# Substitutions in a nanobody designed against a Salmonella membrane protein

The target was a membrane protein from Salmonella enterica I, or possibly one domain of it.

Target sequence: MRLIFQVMTFLNFGVSGNQRDKLRAGIYLLGVEDATEKKLWCGYDLFKTLTLNEIVYVSLKNKTNEELNSRAAELIINKLIEYPCNI

Starting nanobody, numbered sequentially along the chain: EVQLVESGGGTVQPGGSLRLSCEVSGTSVSSAAVGWDRQAPGKQRELVATIYNHGLLNYADSVKGRFAISRDKDKNTVYLEMNNLKPEDTAVYYCDVARFQGRGFGYSHSWGQGTQVTVSS

Backbone model:
Amino acid sequence: MRLIFQVMTFLNFGVSGNQRDKLRAGIYLLGVEDATEKKLWCGYDLFKTLTLNEIVYVSLKNKTNEELNSRAAELIINKLIEYPCNI
Amino acid sequence: EVQLVESGGGTVQPGGSLRLSCEVSGTSVSSAAVGWDRQAPGKQRELVATIYNHGLLNYADSVKGRFAISRDKDKNTVYLEMNNLKPEDTAVYYCDVARFQGRGFGYSHSWGQGTQVTVSS
């Protein structure tokens, strides 16, 4: 396990047969969302957790091998900022 | 076991239209994120359109206003209506289904074998 949480690892934890990996990926994602929501993007009032999970997955599923080795949080934030804070 | 069968591809002239279909078995199209990706030779696979579980739609900028995604719960089928087709739309089109379930970030996903769309004069 590397010190950074790569996109490839994040996605692999989501399809893991081990529920603990799914929970770890979920907690990682929640931490990124909580730290940035209402500052960089706004979406908690618009989307439930299921929908945010789908948005994040769809944004990551077609990344190149180079992007799969990038920090998961960076690419997740890059997607979430498409939902700006307007109120 | 989730299975996906794409159909409706073909060769058309620029400005033409096609309708792609994806018949899904093993999961419900109304309980999953469903969509279409495409890949042209030598290019990265890219998102074309998605319907999220609760009905939110998302389109790639390059297809907005020309393509329309829909689903039919009764037939368990996803459609992509493609209008005003351009040579750059030439690609293999893949149906994609992802279902999230349980706590955390847990999902399963499947893709079909693809259907070829060719736009040429």

All structures and binding outcomes here are predictions from modelled interfaces, not measurements.

## Trial 1: Asn53→Asp and Phe105→Ile

The binder's Asn53, in CDR2, touched target Leu50 and hydrogen-bonded through its backbone to Glu54. Its Phe105, in CDR3, nestled among target Phe10, Ala25, Leu29, Asn53, Val56 and Tyr57. Compared with the starting baseline, the variant showed a large loss of predicted affinity. It had no reliable docked position. Aspartate may have been repelled by Glu54, and isoleucine may have underfilled the pocket.

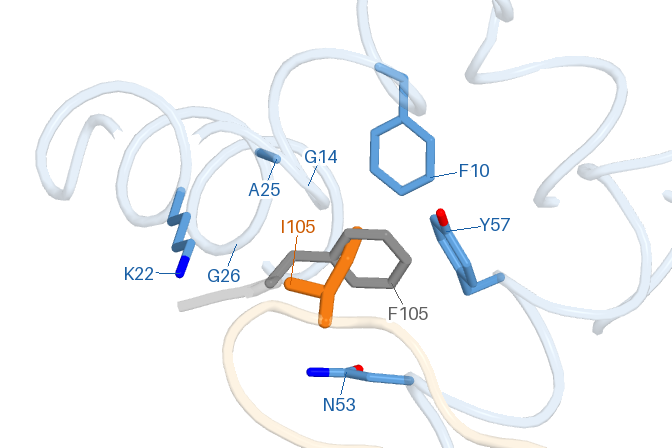
Phe105→Ile near target Phe10, Ala25 and Tyr57, with the old side chain gray, the new one orange and target residues blue. Here and below, any dashes link polar atoms that lie close in one sampled model; the text counts only contacts that most of the models share.

## Trial 2: Ala98→Glu and Arg103→Asp

In CDR3, Ala98 rested against target Tyr57, and the backbone of Arg103 hydrogen-bonded to target Gln19. For predicted binding, the pair was very harmful. The complex could not be modelled with confidence. Glutamate possibly crowded a snug site and brought negative charge near the target's Glu54.

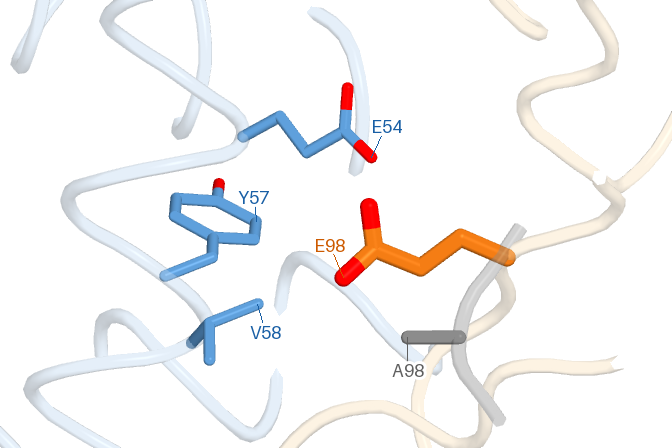
Ala98→Glu with target Glu54, Tyr57 and Val58.

## Trial 3: Phe105→Val and Tyr107→Ser

Phe105 filled its largely hydrophobic pocket, while the binder's Tyr107 lay against target Gly14, Val15 and Tyr57 and hydrogen-bonded to the backbones of Leu11 and Gly14. With these substitutions, the binder likely ranked far below the baseline. No dependable arrangement emerged, perhaps because removing both rings sacrificed much buried surface.

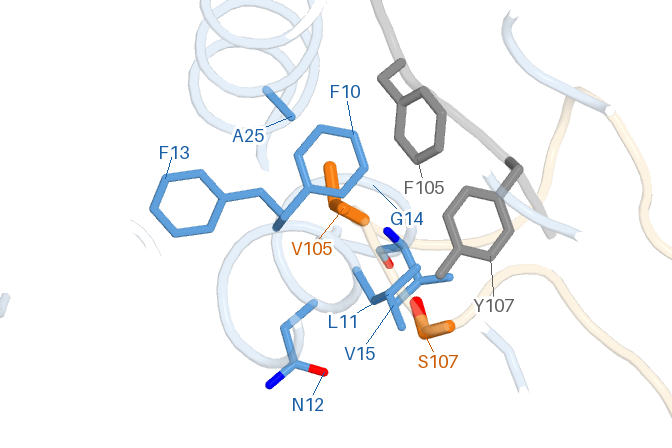
Phe105→Val and Tyr107→Ser overlaid on the baseline pose, near target Phe10, Leu11 and Val15.

## Trial 4: Arg103→His and Phe105→Gly

The binder's Arg103 reached target Gln19 through its backbone, and Phe105 supplemented its ring contacts with a main-chain hydrogen bond to target Lys22. Relative to the baseline, predicted affinity fell sharply. The binder's placement was uncertain. Glycine would leave the pocket empty and loosen the loop, though histidine may also have contributed.

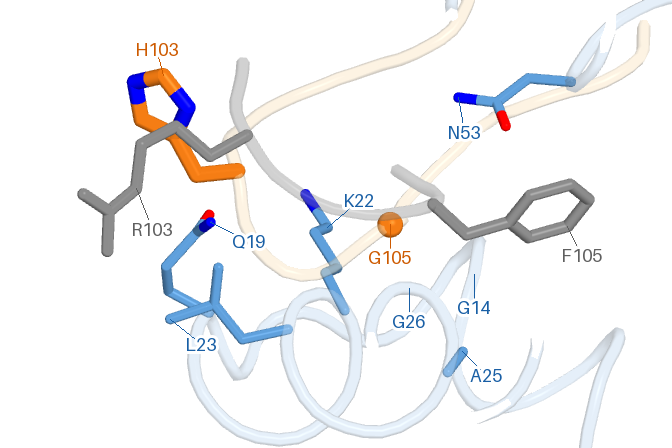
Arg103→His and Phe105→Gly overlaid on the baseline pose, near target Gln19, Lys22 and Ala25.

## Trial 5: Ala33→His and Leu56→Ile

Ala33 in CDR1 touched target Glu54, and Leu56 in CDR2 leaned on target Phe47. These substitutions were strongly detrimental to modelled binding. No convincing complex formed. Histidine may have been too bulky for the space beside Glu54, or isoleucine's different branching may have fitted poorly.

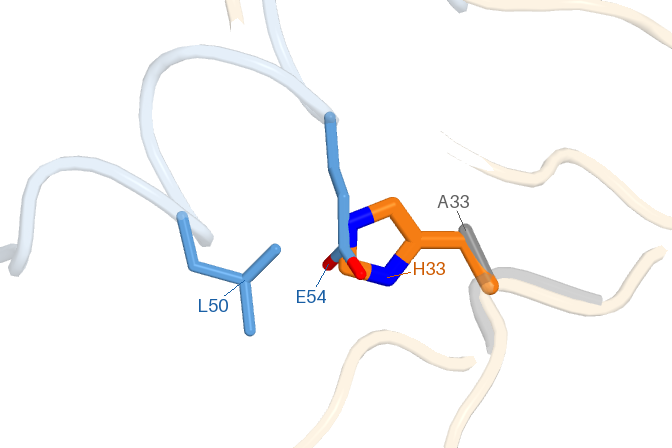
Ala33→His overlaid on the baseline pose, beside target Leu50 and Glu54.

## Trial 6: Phe100→Tyr and Arg103→Leu

The binder's Phe100 lay across target Leu50, Asn53, Glu54 and Tyr57, and Arg103 made its backbone bond to target Gln19. The variant was predicted to rank far beneath the baseline. Its docking was unreliable, and the contacts offered no clear explanation. Tyrosine's hydroxyl may have lacked room, or arginine may have mattered beyond its backbone.

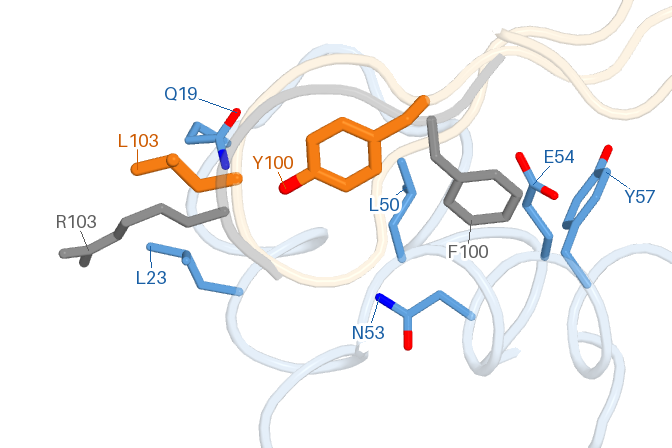
Phe100→Tyr and Arg103→Leu with target Gln19, Leu50, Glu54 and Tyr57.

## Trial 7: Asp96→Trp and Gly104→Thr

In CDR3, Asp96 formed a salt bridge with target Lys61, and the backbone of Gly104 hydrogen-bonded to target Asn53. Against the baseline, this binder showed a gain in predicted affinity, and both substitutions were carried forward.

Trp96 gave up the salt bridge but lay against target Val58 and Lys61. Thr104 kept the backbone bond and added contact with target Lys22 and Leu23. The extra nonpolar contact plausibly outweighed the lost charge pair, although neither substitution was tested alone.

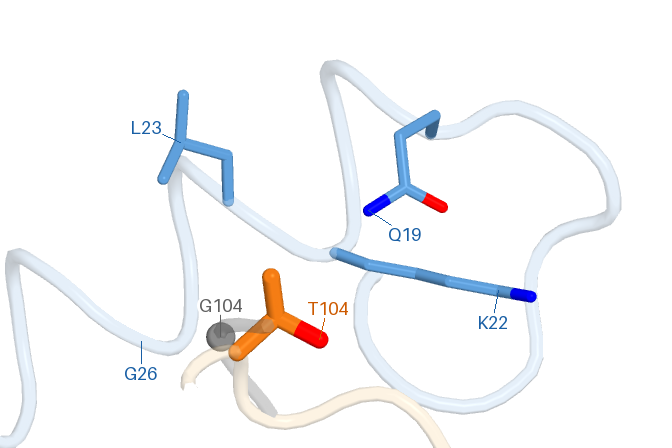
Gly104→Thr with target Gln19, Lys22, Leu23 and Gly26.

## Trial 8: Phe100→Lys and Gly106→Leu

The binder's Phe100 covered the target helix from Leu50 to Tyr57, whereas Gly106 only grazed target Gly14 and Lys22. The pair did severe harm to predicted binding. No trustworthy pose resulted. Lysine probably replaced the flat ring poorly, and leucine may have crowded the loop.

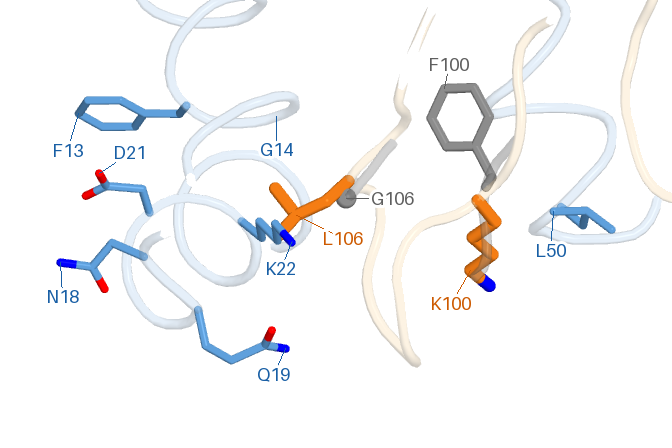
Phe100→Lys and Gly106→Leu overlaid on the baseline pose, near target Gly14, Lys22 and Leu50.

## Trial 9: Ala98→Pro and Gly106→Pro

The binder's Ala98 met target Tyr57, and Gly106 skimmed target Gly14 and Lys22. With two prolines, the binder likely ranked far below the baseline. The model settled on no clear binding mode. Proline restricts the backbone and removes an amide hydrogen, so either substitution could have distorted CDR3.

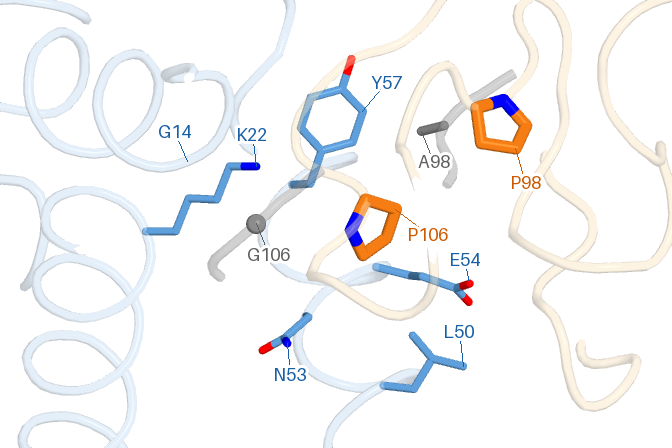
Ala98→Pro and Gly106→Pro overlaid on the baseline pose, near target Gly14, Lys22 and Tyr57.

## Trial 10: Phe105→Pro and Tyr107→Phe

The binder's Phe105 occupied the pocket by target Phe10 and Ala25, while Tyr107 hydrogen-bonded to the backbone of target Leu11. Compared with the baseline, the variant lost predicted affinity.

Pro105 moved to target Leu23 and Ile27. Phe107 took over several of Phe105's former partners, namely Phe10, Ala25, Tyr57 and the Lys22 backbone. This suggested that the pocket favored an aromatic ring, but the shift cost the Leu11 bond and Thr104's contacts with Lys22 and Leu23.

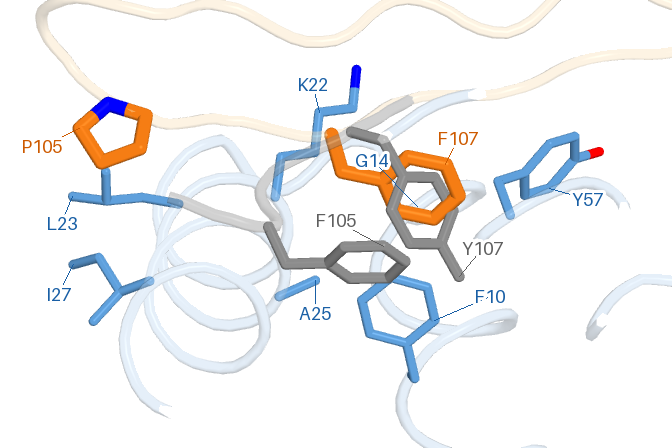
Phe105→Pro and Tyr107→Phe with the old binder overlaid on the new pose, near target Phe10, Leu23, Ala25 and Ile27.

## Trial 11: Gly106→Tyr and His109→Asn

In CDR3, Gly106 made only glancing contact with the target, and His109 touched and hydrogen-bonded to target Tyr57. For predicted binding, the substitutions were harmful.

Asn109 preserved both interactions, and Tyr106 met target Val15 and Lys22. However, the binder's Thr104 lost its hold on Lys22 and Leu23, and Phe105 lost its backbone bond to Lys22. The added ring probably displaced its neighbors.

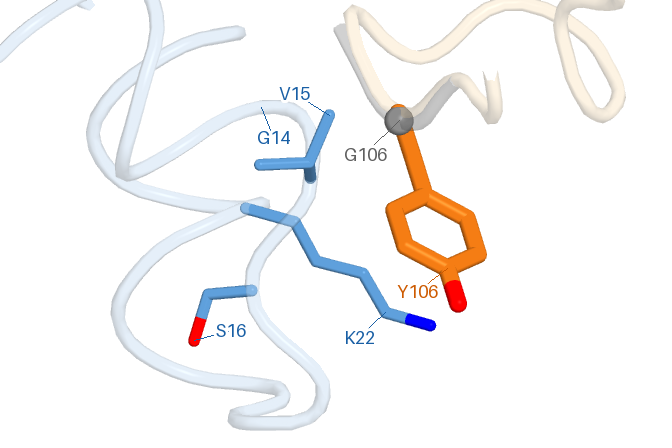
Gly106→Tyr with target Gly14, Val15, Ser16 and Lys22.

## Trial 12: Gly106→Ala and Tyr107→His

The binder's Gly106 brushed target Lys22, and Tyr107 reached the backbone of target Leu11. With this pair, the binder was expected to rank below the baseline.

His107 kept tyrosine's other contacts but missed Leu11. Ala106 touched Lys22 and Arg103 gained target Thr49, yet Thr104 and Phe105 suffered the same losses as in trial 11. Even a methyl group at position 106 therefore seemed enough to disturb the loop.

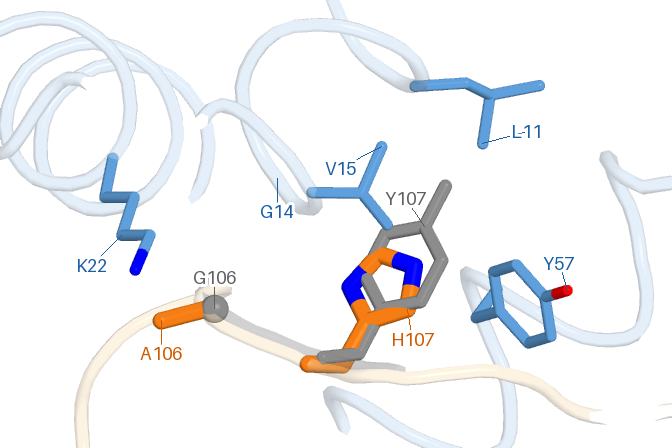
Gly106→Ala and Tyr107→His with target Leu11, Gly14, Val15 and Lys22.

## Trial 13: His54→Asn and Asn58→Glu

In the baseline's CDR2, His54 only lightly touched target Leu50 and Thr51, and Asn58 had no lasting target contact. Relative to the baseline, predicted affinity rose, and both substitutions joined Trp96 and Thr104.

Glu58 formed a salt bridge with target Lys79 and a hydrogen bond to Tyr83, while Asn54 settled against target Thr51. Elsewhere, the binder's Asn53 gained a hydrogen bond to Thr51, Ala33 gained a backbone bond to target Glu54, and Thr50 met target Val58. The new charge pair and closer seating of CDR2 may both have helped.

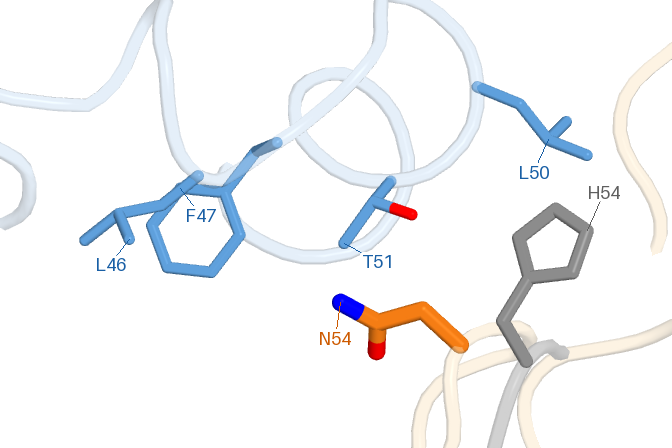
His54→Asn with target Leu46, Phe47, Leu50 and Thr51.

## Trial 14: Ala33→Ser and Gly106→Thr

The binder's Ala33 touched target Glu54 and bonded to it through the backbone, while Gly106 sat at the fringe of target Gly14 and Lys22. The pair was unfavorable for modelled binding.

Ser33 hydrogen-bonded to Glu54 and Thr106 touched Lys22, but the binder's Asn53 lost its Leu50 contact and hydrogen bonds to Thr51 and Glu54. Serine may have competed for Glu54, and the loss of glycine may again have strained CDR3.

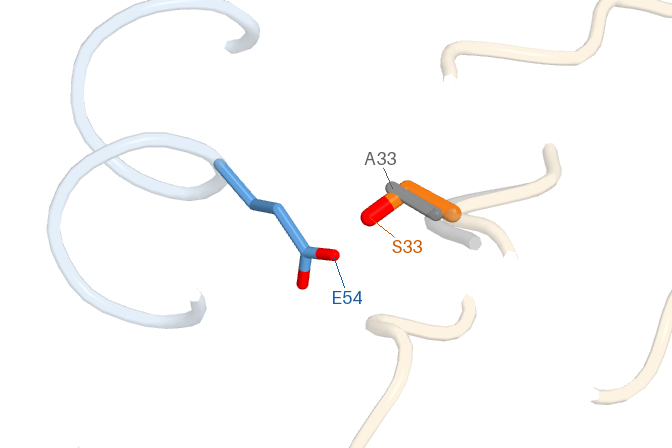
Ala33→Ser beside target Glu54.

## Trial 15: Asn54→Trp and Trp96→Asp

The binder's Asn54 rested on target Thr51, and Trp96 covered target Val58 and Lys61. With these substitutions, the binder likely ranked far below the baseline.

Asp96 recovered its original salt bridge but left Val58, and Trp54 shifted to target Lys48. The contacts that Ala33, Thr50 and Asn53 had gained in trial 13 disappeared, and the binder's Glu58 approached the like-charged target Glu82. Bulk at position 54 possibly unseated CDR2, so the loss could not be assigned to position 96 alone.

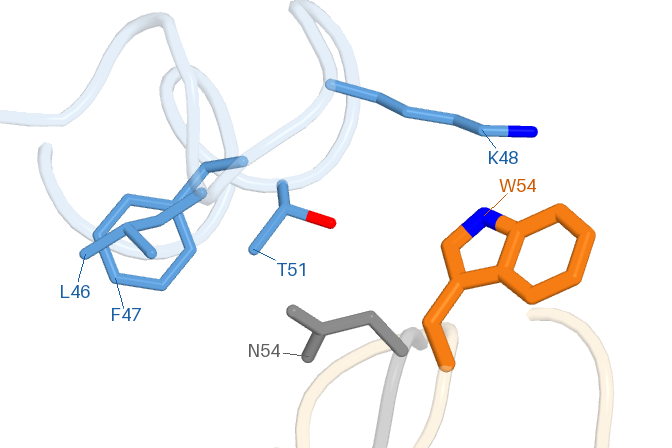
Asn54→Trp with target Leu46, Phe47, Lys48 and Thr51.

## Trial 16: Thr50→Phe and Glu58→Thr

In CDR2, Thr50 touched target Val58, and Glu58 engaged target Lys79 and Tyr83. Compared with the baseline, the variant showed a steep drop in predicted affinity. It could not be placed reliably. Phenylalanine may have overfilled the space at Val58, while threonine could not supply the salt bridge.

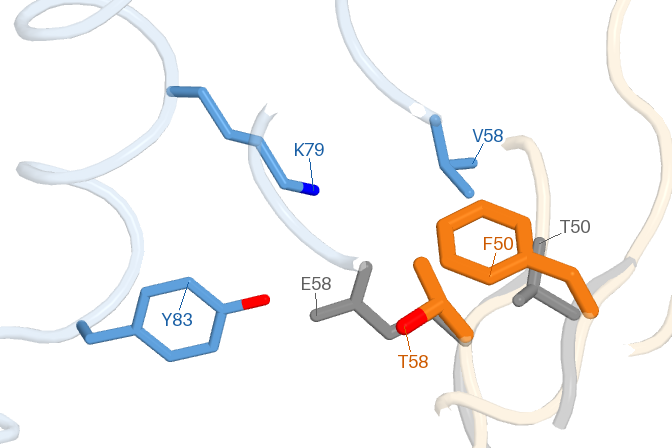
Thr50→Phe and Glu58→Thr overlaid on the baseline pose, with target Val58, Lys79 and Tyr83.

## Trial 17: Thr104→Ala and Tyr107→Ile

The binder's Thr104 touched target Lys22 and Leu23 and made a backbone bond to target Asn53, while Tyr107 bonded to target Leu11. The substitutions were detrimental to predicted binding.

Both new residues kept their packing partners, but those two hydrogen bonds vanished, which may explain the decline. The binder's Phe105 also lost target Val56, and Glu58 drew close to target Glu82.

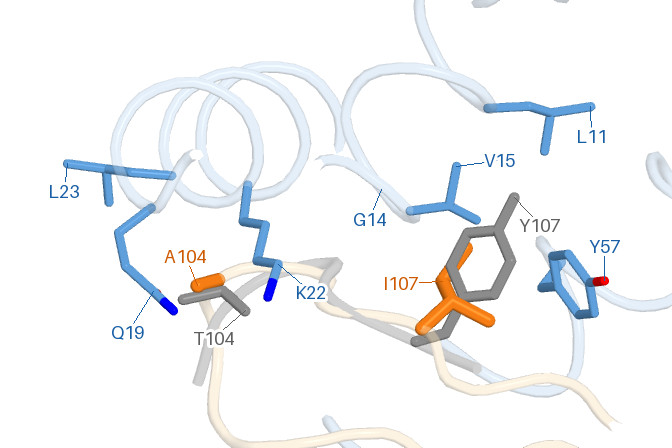
Thr104→Ala and Tyr107→Ile with target Leu11, Val15, Lys22 and Leu23.

## Trial 18: Glu58→Trp and Thr104→Gln

The binder's Glu58 paired with target Lys79 and Tyr83, and Thr104 fitted against target Lys22 and Leu23. The variant was predicted to rank far below the baseline. No credible complex was obtained. Tryptophan removed the complementary charge, and glutamine may have been too long for threonine's niche.

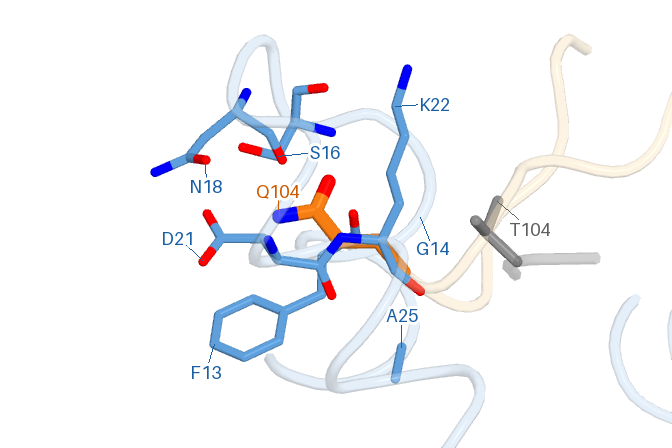
Thr104→Gln overlaid on the baseline pose, near target Gly14, Asp21, Lys22 and Ala25.

## What the predictions favor against this target

The best design came from trial 13 and carried His54→Asn, Asn58→Glu, Asp96→Trp and Gly104→Thr. It had a confidently modelled interface and was predicted to bind better than the starting nanobody.

Final sequence: EVQLVESGGGTVQPGGSLRLSCEVSGTSVSSAAVGWDRQAPGKQRELVATIYNNGLLEYADSVKGRFAISRDKDKNTVYLEMNNLKPEDTAVYYCWVARFQGRTFGYSHSWGQGTQVTVSS

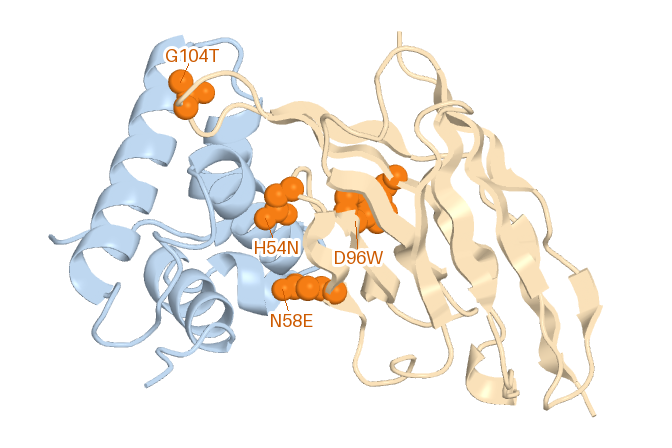
The final complex, with the target pale blue, the binder pale orange and side chains that differ from the start as orange spheres.

Because substitutions came in pairs, preferences at single positions remain inferences. The predictions favor an aromatic CDR3, with Phe105 in the pocket around target Phe10, Ala25 and Leu29, Phe100 along the target's Leu50 to Tyr57 helix, and Tyr107 reaching the target's Leu11 backbone. They also favor a broad nonpolar side chain at binder position 96, over target Val58 and Lys61, and a compact threonine at 104, against target Lys22 and Leu23.

In CDR2, the models favor asparagines at 53 and 54 near target Thr51, and glutamate at 58 facing target Lys79 and Tyr83. Framework residues Asp37 and Gln44, never varied, add polar contacts to target Lys61 and Asn62.

The predictions argue against enlarging the binder's Ala33, Thr50 or Ala98, placing bulk at 54, or adding acidic residues near target Glu54. Arg103 is best retained, although its role is unclear. They also favor keeping Gly106, since every variant that replaced it lost predicted affinity, even when the new side chain made contacts of its own.